# Mutating a minibinder along the sheet edge of a Tol-Pal thioesterase

A phenylalanine on an exposed β-strand offered this binder both a backbone to pair with and an aromatic ring to lean on. It belonged to the target, the Tol-Pal system-associated acyl-CoA thioesterase from Hyphomicrobiales. Nobody measured binding here; every structure and outcome came from computational prediction.

Target sequence: MKSLYRENFLVKTLTLRIYYEDTDFSGFVYHARYLHFFERARTEALRDLGVDHRAMFEAEGGPFFFVVRRMEIDFRSPARMDDIVTVETRVAERGAASLVMTQNLLRAETLLCSARVEIAHLANGKPRRFGPDLRSRLDLLANP

Starting binder, 63 residues: GGYDPGMTVSYEADEDSDDDWNFKVTLEFDFSDIDEEEIAKFQLKLMEKALDEAVKEYRKKRR

In silico complex, binder last:
Amino acid sequence: MKSLYRENFLVKTLTLRIYYEDTDFSGFVYHARYLHFFERARTEALRDLGVDHRAMFEAEGGPFFFVVRRMEIDFRSPARMDDIVTVETRVAERGAASLVMTQNLLRAETLLCSARVEIAHLANGKPRRFGPDLRSRLDLLANP
Amino acid sequence: GGYDPGMTVSYEADEDSDDDWNFKVTLEFDFSDIDEEEIAKFQLKLMEKALDEAVKEYRKKRR
């Protein structure tokens, strides 16, 4: 029943510059590149929540992985070469072995792209509960 | 529609927009019989390929 609680707290922002390697001939960032920006931002957010990705790989009973189960992406306006963009990553819902995160990519105050991402914590083909450190961090941020 | 076993891709066309940039896409994975370690390692590449194909298809329908 914990998934019945709505969350809405910011975990982390990640600021990036757009380079030509991110763009096509038009100078616009191509759609698939946004997946990389969002993935980097999720990794930073999980790190701030206390996740040690290398330790998870080496853990007893593991390796443990965070994987995307579902990702909904809304492309609104393109980013361009030399833009500075910020990805905000929030927790929107949580379960014992999953998180729903929302991610907004902005240029200044303009929303360019948003995503709703369900990630799952897995080991040995099964959902696995988050460790106590992650759960405690989430509780602290939800009750500041 | 899906492109590969274990992953489905769908998208929504915005018929009111005159811009072929605005669109929504959903990527969804079914892990029931898939090696999760391999998915975790290569998931981003699978998602990139699926999204590239969805964008091409969406743009063909609008043009």

The binder's second strand paired with the target's strand from R69 to that phenylalanine, F75. The binder's helix lay alongside, reaching from target F65 and N124 to target H31, L35 and H36. Each design was made from the reference, the best so far, which at first was the starting binder.

## Design 1: F23L and L44N

On the binder's strand, F23 touched target H31 and F75, while helix residue L44 rested on target L35 and H36. Replacing them with leucine and asparagine left predicted affinity about the same. L23 retained only the backbone hydrogen bond to F75, and N44 met target E39 instead. The contacts did not explain why the lost packing cost so little.

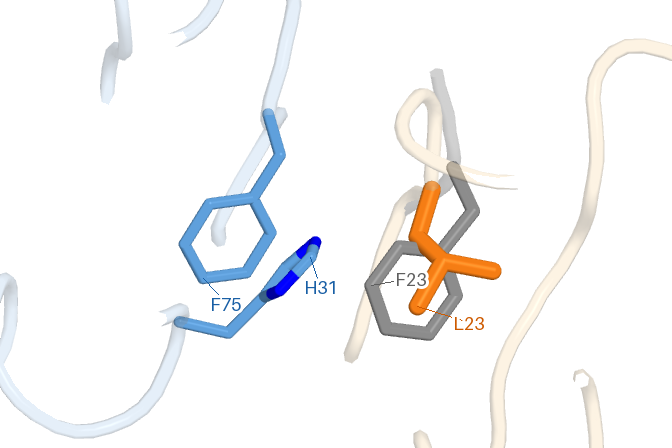
F23L beside target H31 and F75, with the old side chain gray, the new one orange and target residues blue. In every panel, a dashed line is a polar contact in that particular model; some don't hold up in repeat predictions, and the text doesn't count them.

## Design 2: F23M and Q43N

Methionine replaced the binder ring lying against target H31 and F75, and asparagine shortened helix residue Q43, which touched target V68 and hydrogen-bonded to its backbone. The design scored level with the reference. M23 preserved the ring's contacts, as a flexible hydrophobic chain often can, and N43 kept the bond while also touching target V67.

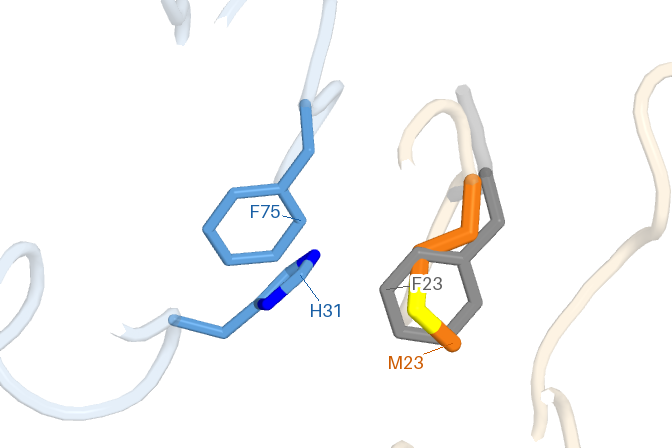
F23M with target H31 and F75.

## Design 3: W21F

The binder's loop residue W21 nestled among target H31, Y34 and F75 through P78, hydrogen-bonding to the S77 backbone. Phenylalanine made no appreciable difference to predicted binding. It reached the same residues, and a bond from its backbone to H31 replaced the one to S77, so a smaller ring seemed sufficient.

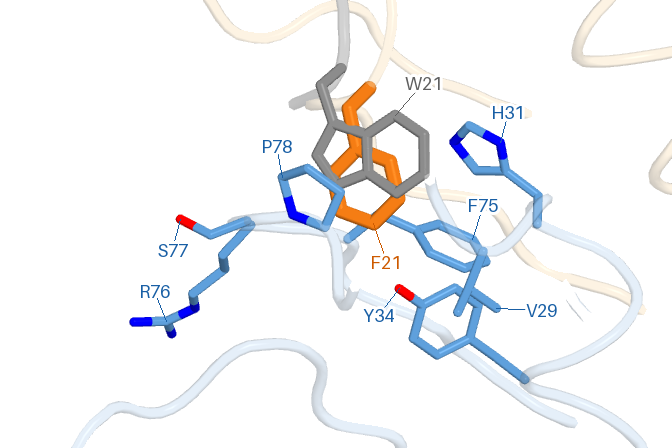
W21F among target H31, Y34, F75 and P78.

## Design 4: F23R and K24R

Arginine went into adjacent binder strand positions: F23, against target H31 and F75, and K24, against target D74. Predicted affinity decreased sharply. Although R24 formed a salt bridge with D74, R23 kept only its backbone pairing. Leucine had shed the same packing without penalty, so I suspected the cost of placing a charge beside a hydrophobic surface, though F23R was never tested alone.

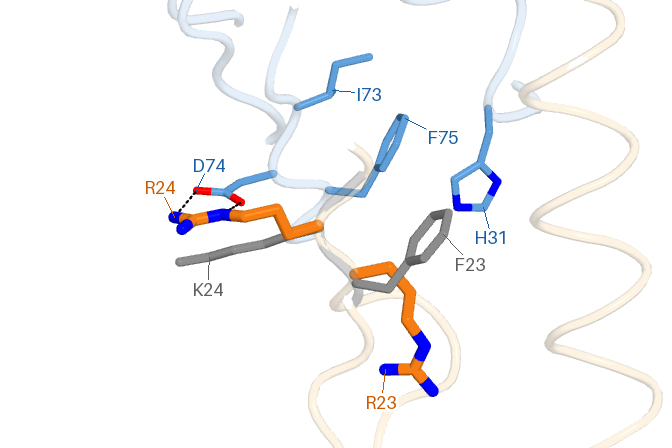
F23R and K24R with target H31, I73, D74 and F75.

## Design 5: L27F

Midway along the binder's strand, L27 paired with target M71 through its backbone. Phenylalanine here was predicted to strengthen binding, and this design became the reference. F27 made the same bond and no new steady contact; nearby, binder F29 gained target V68 and binder T26 lost target R70. The larger ring may have adjusted how the strand sat, but its own contacts gave no explanation.

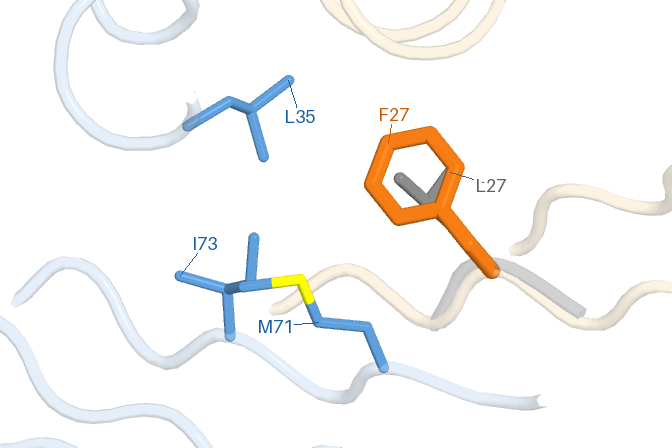
L27F near target L35, M71 and I73.

## Design 6: K24R

With F27 carried forward, binder K24, which lay against target D74, became arginine on its own. Predicted affinity held steady. R24 only grazed target I73 and D74, and its harmlessness here pointed further toward F23R as the trouble in design 4.

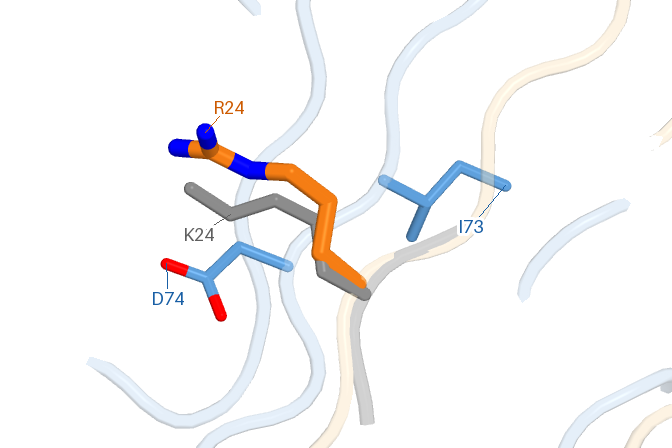
K24R alongside target I73 and D74.

## Design 7: A40L and Q43A

In the binder's helix, A40, which touched target F65, grew to leucine, while Q43, bonded to the target V68 backbone, shrank to alanine. The result was expected to be a much weaker binder. L40 still met F65, but A43 had no lasting contact with the target. Either the missing hydrogen bond or crowding by leucine could have been responsible.

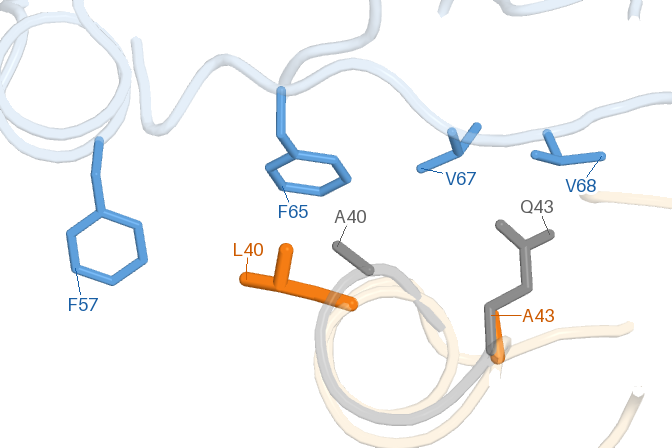
A40L and Q43A with target F57, F65, V67 and V68.

## Design 8: T26I and Q43N

Binder T26, resting on target E72, became isoleucine, and Q43, the partner of target V68, became asparagine. This design scored below the reference. Both new residues kept their partners, hydrogen bond included, but binder E36 and E37 came off target F65, and binder F29 off V68. That suggested a shifted fit, without showing which mutation caused it.

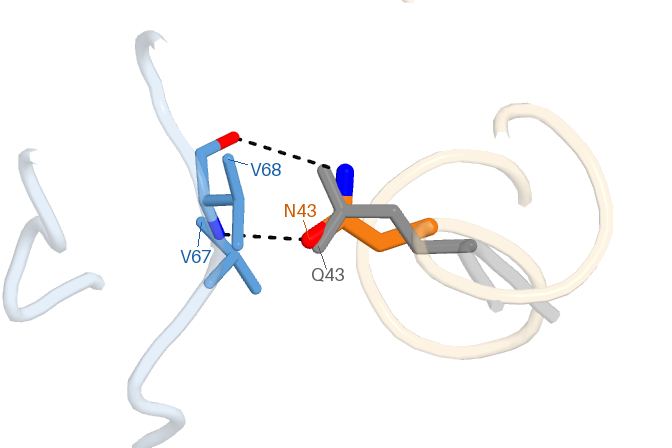
Q43N beside target V67 and V68.

## Design 9: Q43N

Here the binder glutamine bonded to target V68 was shortened alone. Predicted affinity decreased. The same surrounding contacts disappeared as in design 8, and again binder E36 gained target G125 and binder M47 gained V68, so T26I was not needed for the shift. Perhaps the shorter amide pulled the helix out of position to keep its bond. Any such cost depended on context, since it had been tolerated alongside M23 and L27.

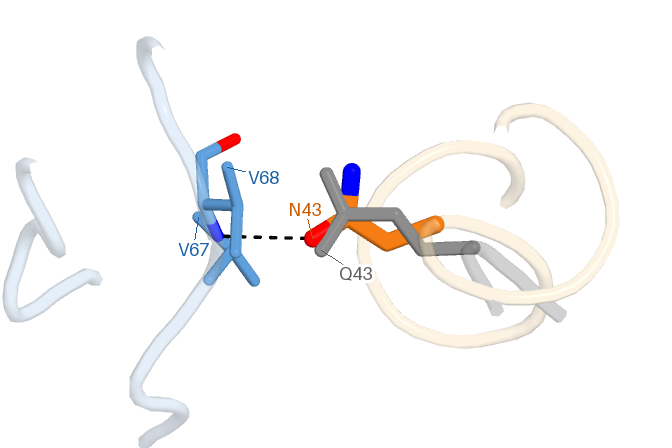
Q43N with target V67 and V68.

## Design 10: W21F

In the F27 reference, binder W21 touched target F28, H31, Y34, S77 and P78, with its backbone bonded to H31. Swapping in phenylalanine was predicted to leave binding much as it was. The ring gave up F28 and picked up target F75 and R76, apparently an even trade.

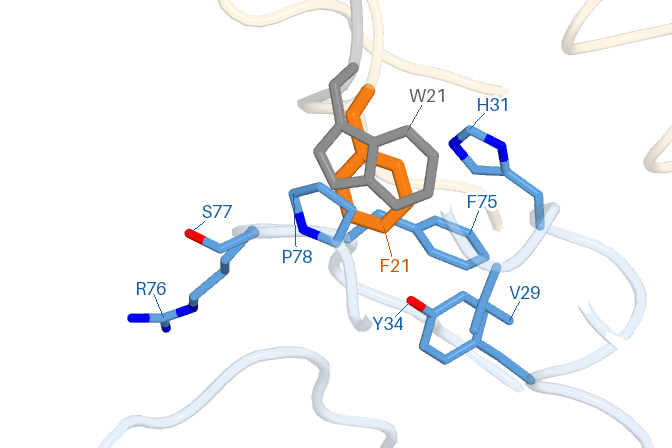
W21F surrounded by target H31, Y34 and F75 through P78.

## Design 11: Q43M

Methionine, similar in length to glutamine but lacking its amide, replaced binder Q43 at its hydrogen bond to target V68. The mutation was predicted to weaken binding greatly. M43 lay against target V67 and V68, but the bond was gone. Hydrophobic contact seemingly could not compensate for leaving a backbone polar group unpartnered, which also fitted the alanine result.

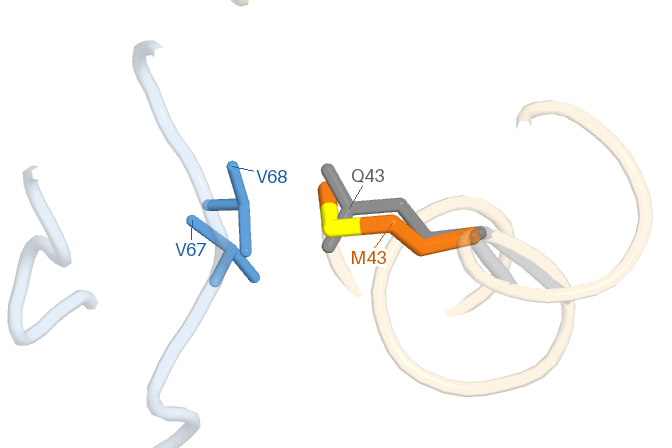
Q43M next to target V67 and V68.

## Design 12: W21F and T26I

These mutations changed binder W21, between target H31 and P78, and binder T26, on target E72. Together they scored about even with the reference. F21 made its familiar contacts and I26 stayed on E72, suggesting that the threonine hydroxyl contributed little.

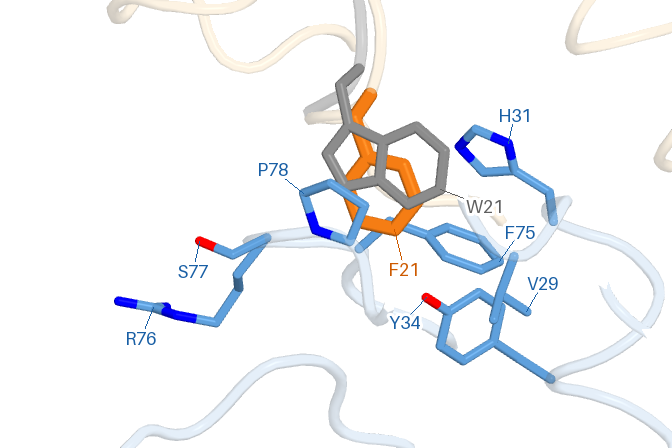
W21F near target H31, Y34, S77 and P78.

## Design 13: E48D

The binder's helix residue E48 touched target A32 and H36 and hydrogen-bonded to the histidine. With aspartate, predicted affinity was essentially unchanged. D48 lost the packing against H36 but held the bond and the A32 contact, while binder F27 gained target L35 and I73. The shorter carboxylate appeared to reach far enough.

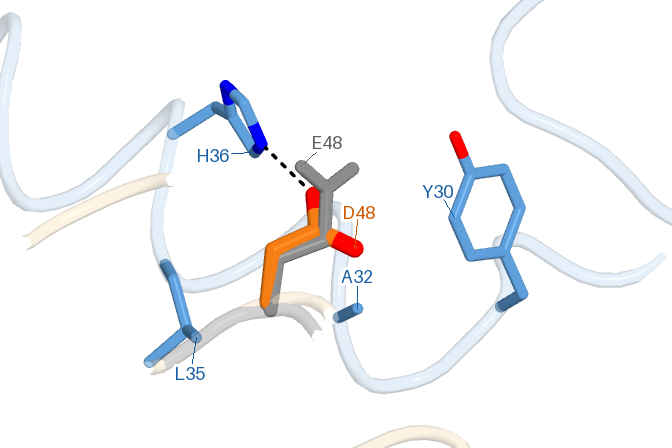
E48D with target A32, L35 and H36.

## Design 14: E36D and L51F

Early in the binder's helix, E36 touched target F65, L122 and N124 and bonded to the backbone of N124 and G125. Farther along, L51 sat among target H31, A32, L35 and F75. Shortening the first and enlarging the second scored far below the reference. D36 kept the bonds but lost packing on N124, F51 lost L35, and binder V25 left target I73. A bulky ring may have fitted poorly, though the shorter acid could equally have contributed.

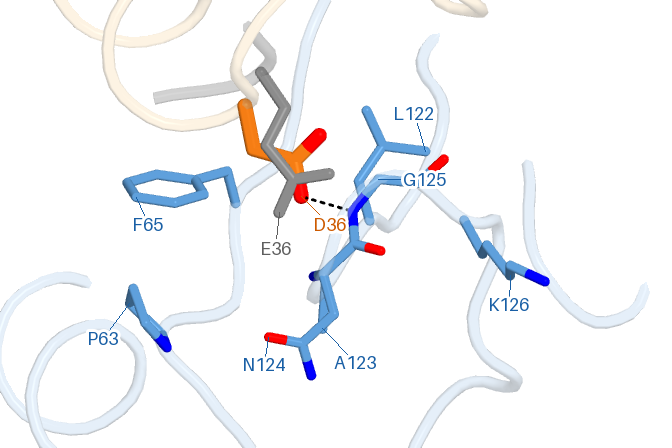
E36D near target F65, L122, N124 and G125.

## Design 15: L51K

Lysine replaced binder L51 in its niche among target H31, A32, L35 and F75. Predicted affinity decreased steeply. The binder could no longer be placed reliably, so there were no new contacts to interpret. Burying a charge in this largely nonpolar spot was the likely problem.

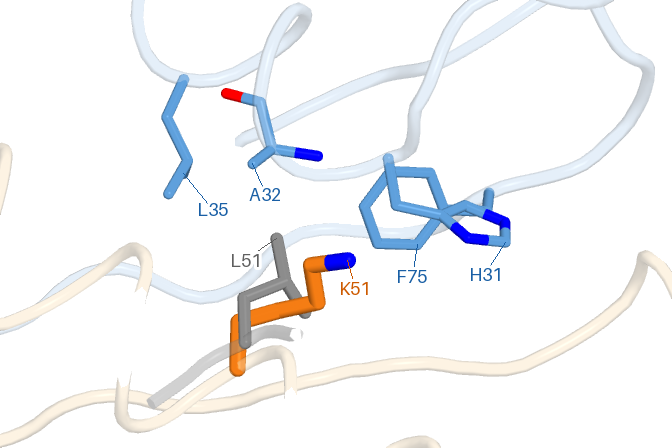
L51K with target H31, A32, L35 and F75.

## Design 16: W21F and I39L

Phenylalanine again replaced binder W21 near target H31 and P78, now with leucine for helix residue I39, which touched target V67. The pair was expected to be a stronger binder and became the reference. F21 made its usual contacts, L39 stayed on V67, and binder F31 gained target A120. Because W21F alone had been neutral, the gain probably involved I39L, by itself or in combination. Leucine suits a helix better than β-branched isoleucine, and may have let F31 settle closer.

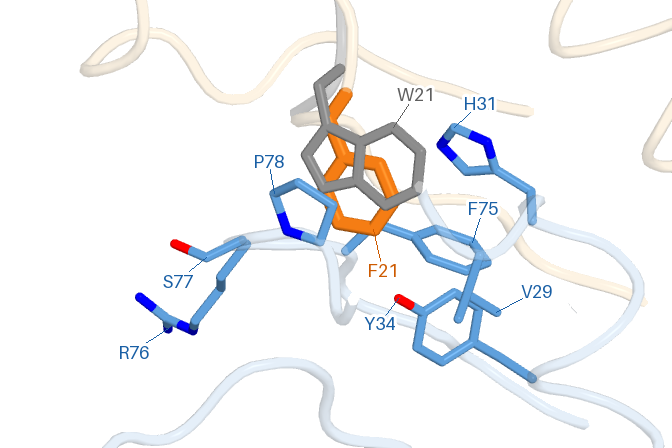
W21F amid target H31, Y34, F75 and R76.

## Design 17: T26I

On the reference now carrying F21, F27 and L39, binder T26 still leaned on target E72. Isoleucine neither raised nor lowered predicted affinity noticeably. It kept that contact, and both residues are β-branched and comfortable in a strand, which plausibly made them interchangeable.

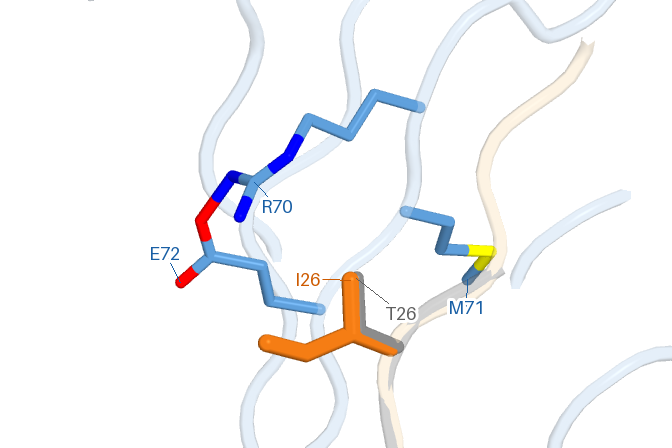
T26I opposite target R70, M71 and E72.

## Design 18: K24R

Binder K24, still against target D74, was changed to arginine in this background. The design scored on a par with the reference. R24 merely brushed target I73 and D74, and binder N22 lost its packing on target R76, so neither contact seemed to matter much.

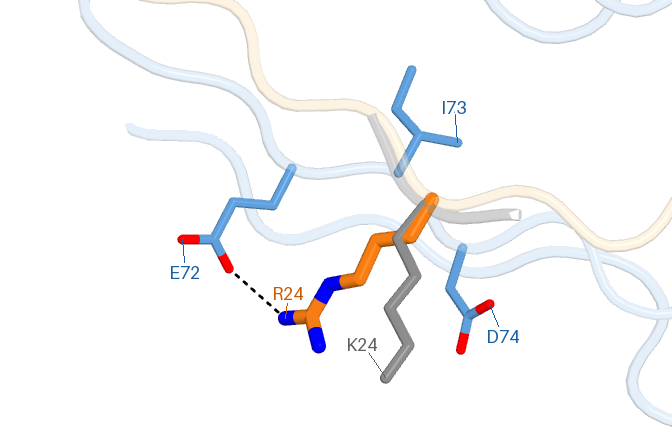
K24R across from target E72, I73 and D74.

## Design 19: Q43N

Asparagine again replaced binder Q43, which bonded to the target V68 backbone. This time it was predicted to weaken binding severely. The bond survived, but binder F29, E36 and E37 lost target V68, L122 and F65 respectively, while binder E36 gained G125 and M47 gained V68. A displaced helix again seemed plausible, although the contacts did not explain the larger penalty.

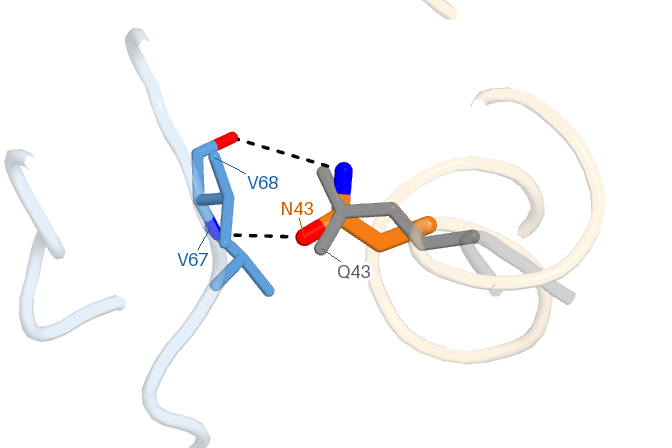
Q43N against target V67 and V68.

## The best design and what the predictions favored

Design 16 was the best overall, carrying W21F, L27F and I39L. It scored above the starting binder, and its interface was predicted with confidence.

Final sequence: GGYDPGMTVSYEADEDSDDDFNFKVTFEFDFSDIDEEELAKFQLKLMEKALDEAVKEYRKKRR

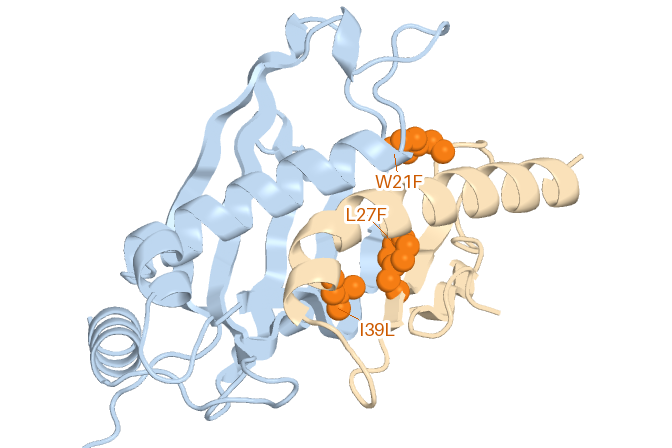
The final complex, with the target pale blue, the binder pale orange and the side chains that differ from the start as orange spheres.

The favored binder paired F23, V25, F27 and F29 with the backbone of target F75, I73, M71 and R69, and formed a salt bridge from E28 to target R70. Phenylalanine was preferred to leucine at binder position 27, and leucine at 39 was favored in the company of F21. Along the helix, hydrophobic L44, M47 and L51 covered the surface around target L35, while E36 bonded to the target loop at N124 and G125.

At binder position 43, the predictions favored glutamine, apparently for both its amide and its reach to the target V68 backbone. They allowed either aromatic tried at 21, either basic residue at 24, threonine or isoleucine at 26, and either acid at 48. They argued against shortening Q43 or removing its amide, against combining E36D with L51F, and against positive charge at 51 and probably 23, where nonpolar side chains best suited the surface formed by target H31 and F75.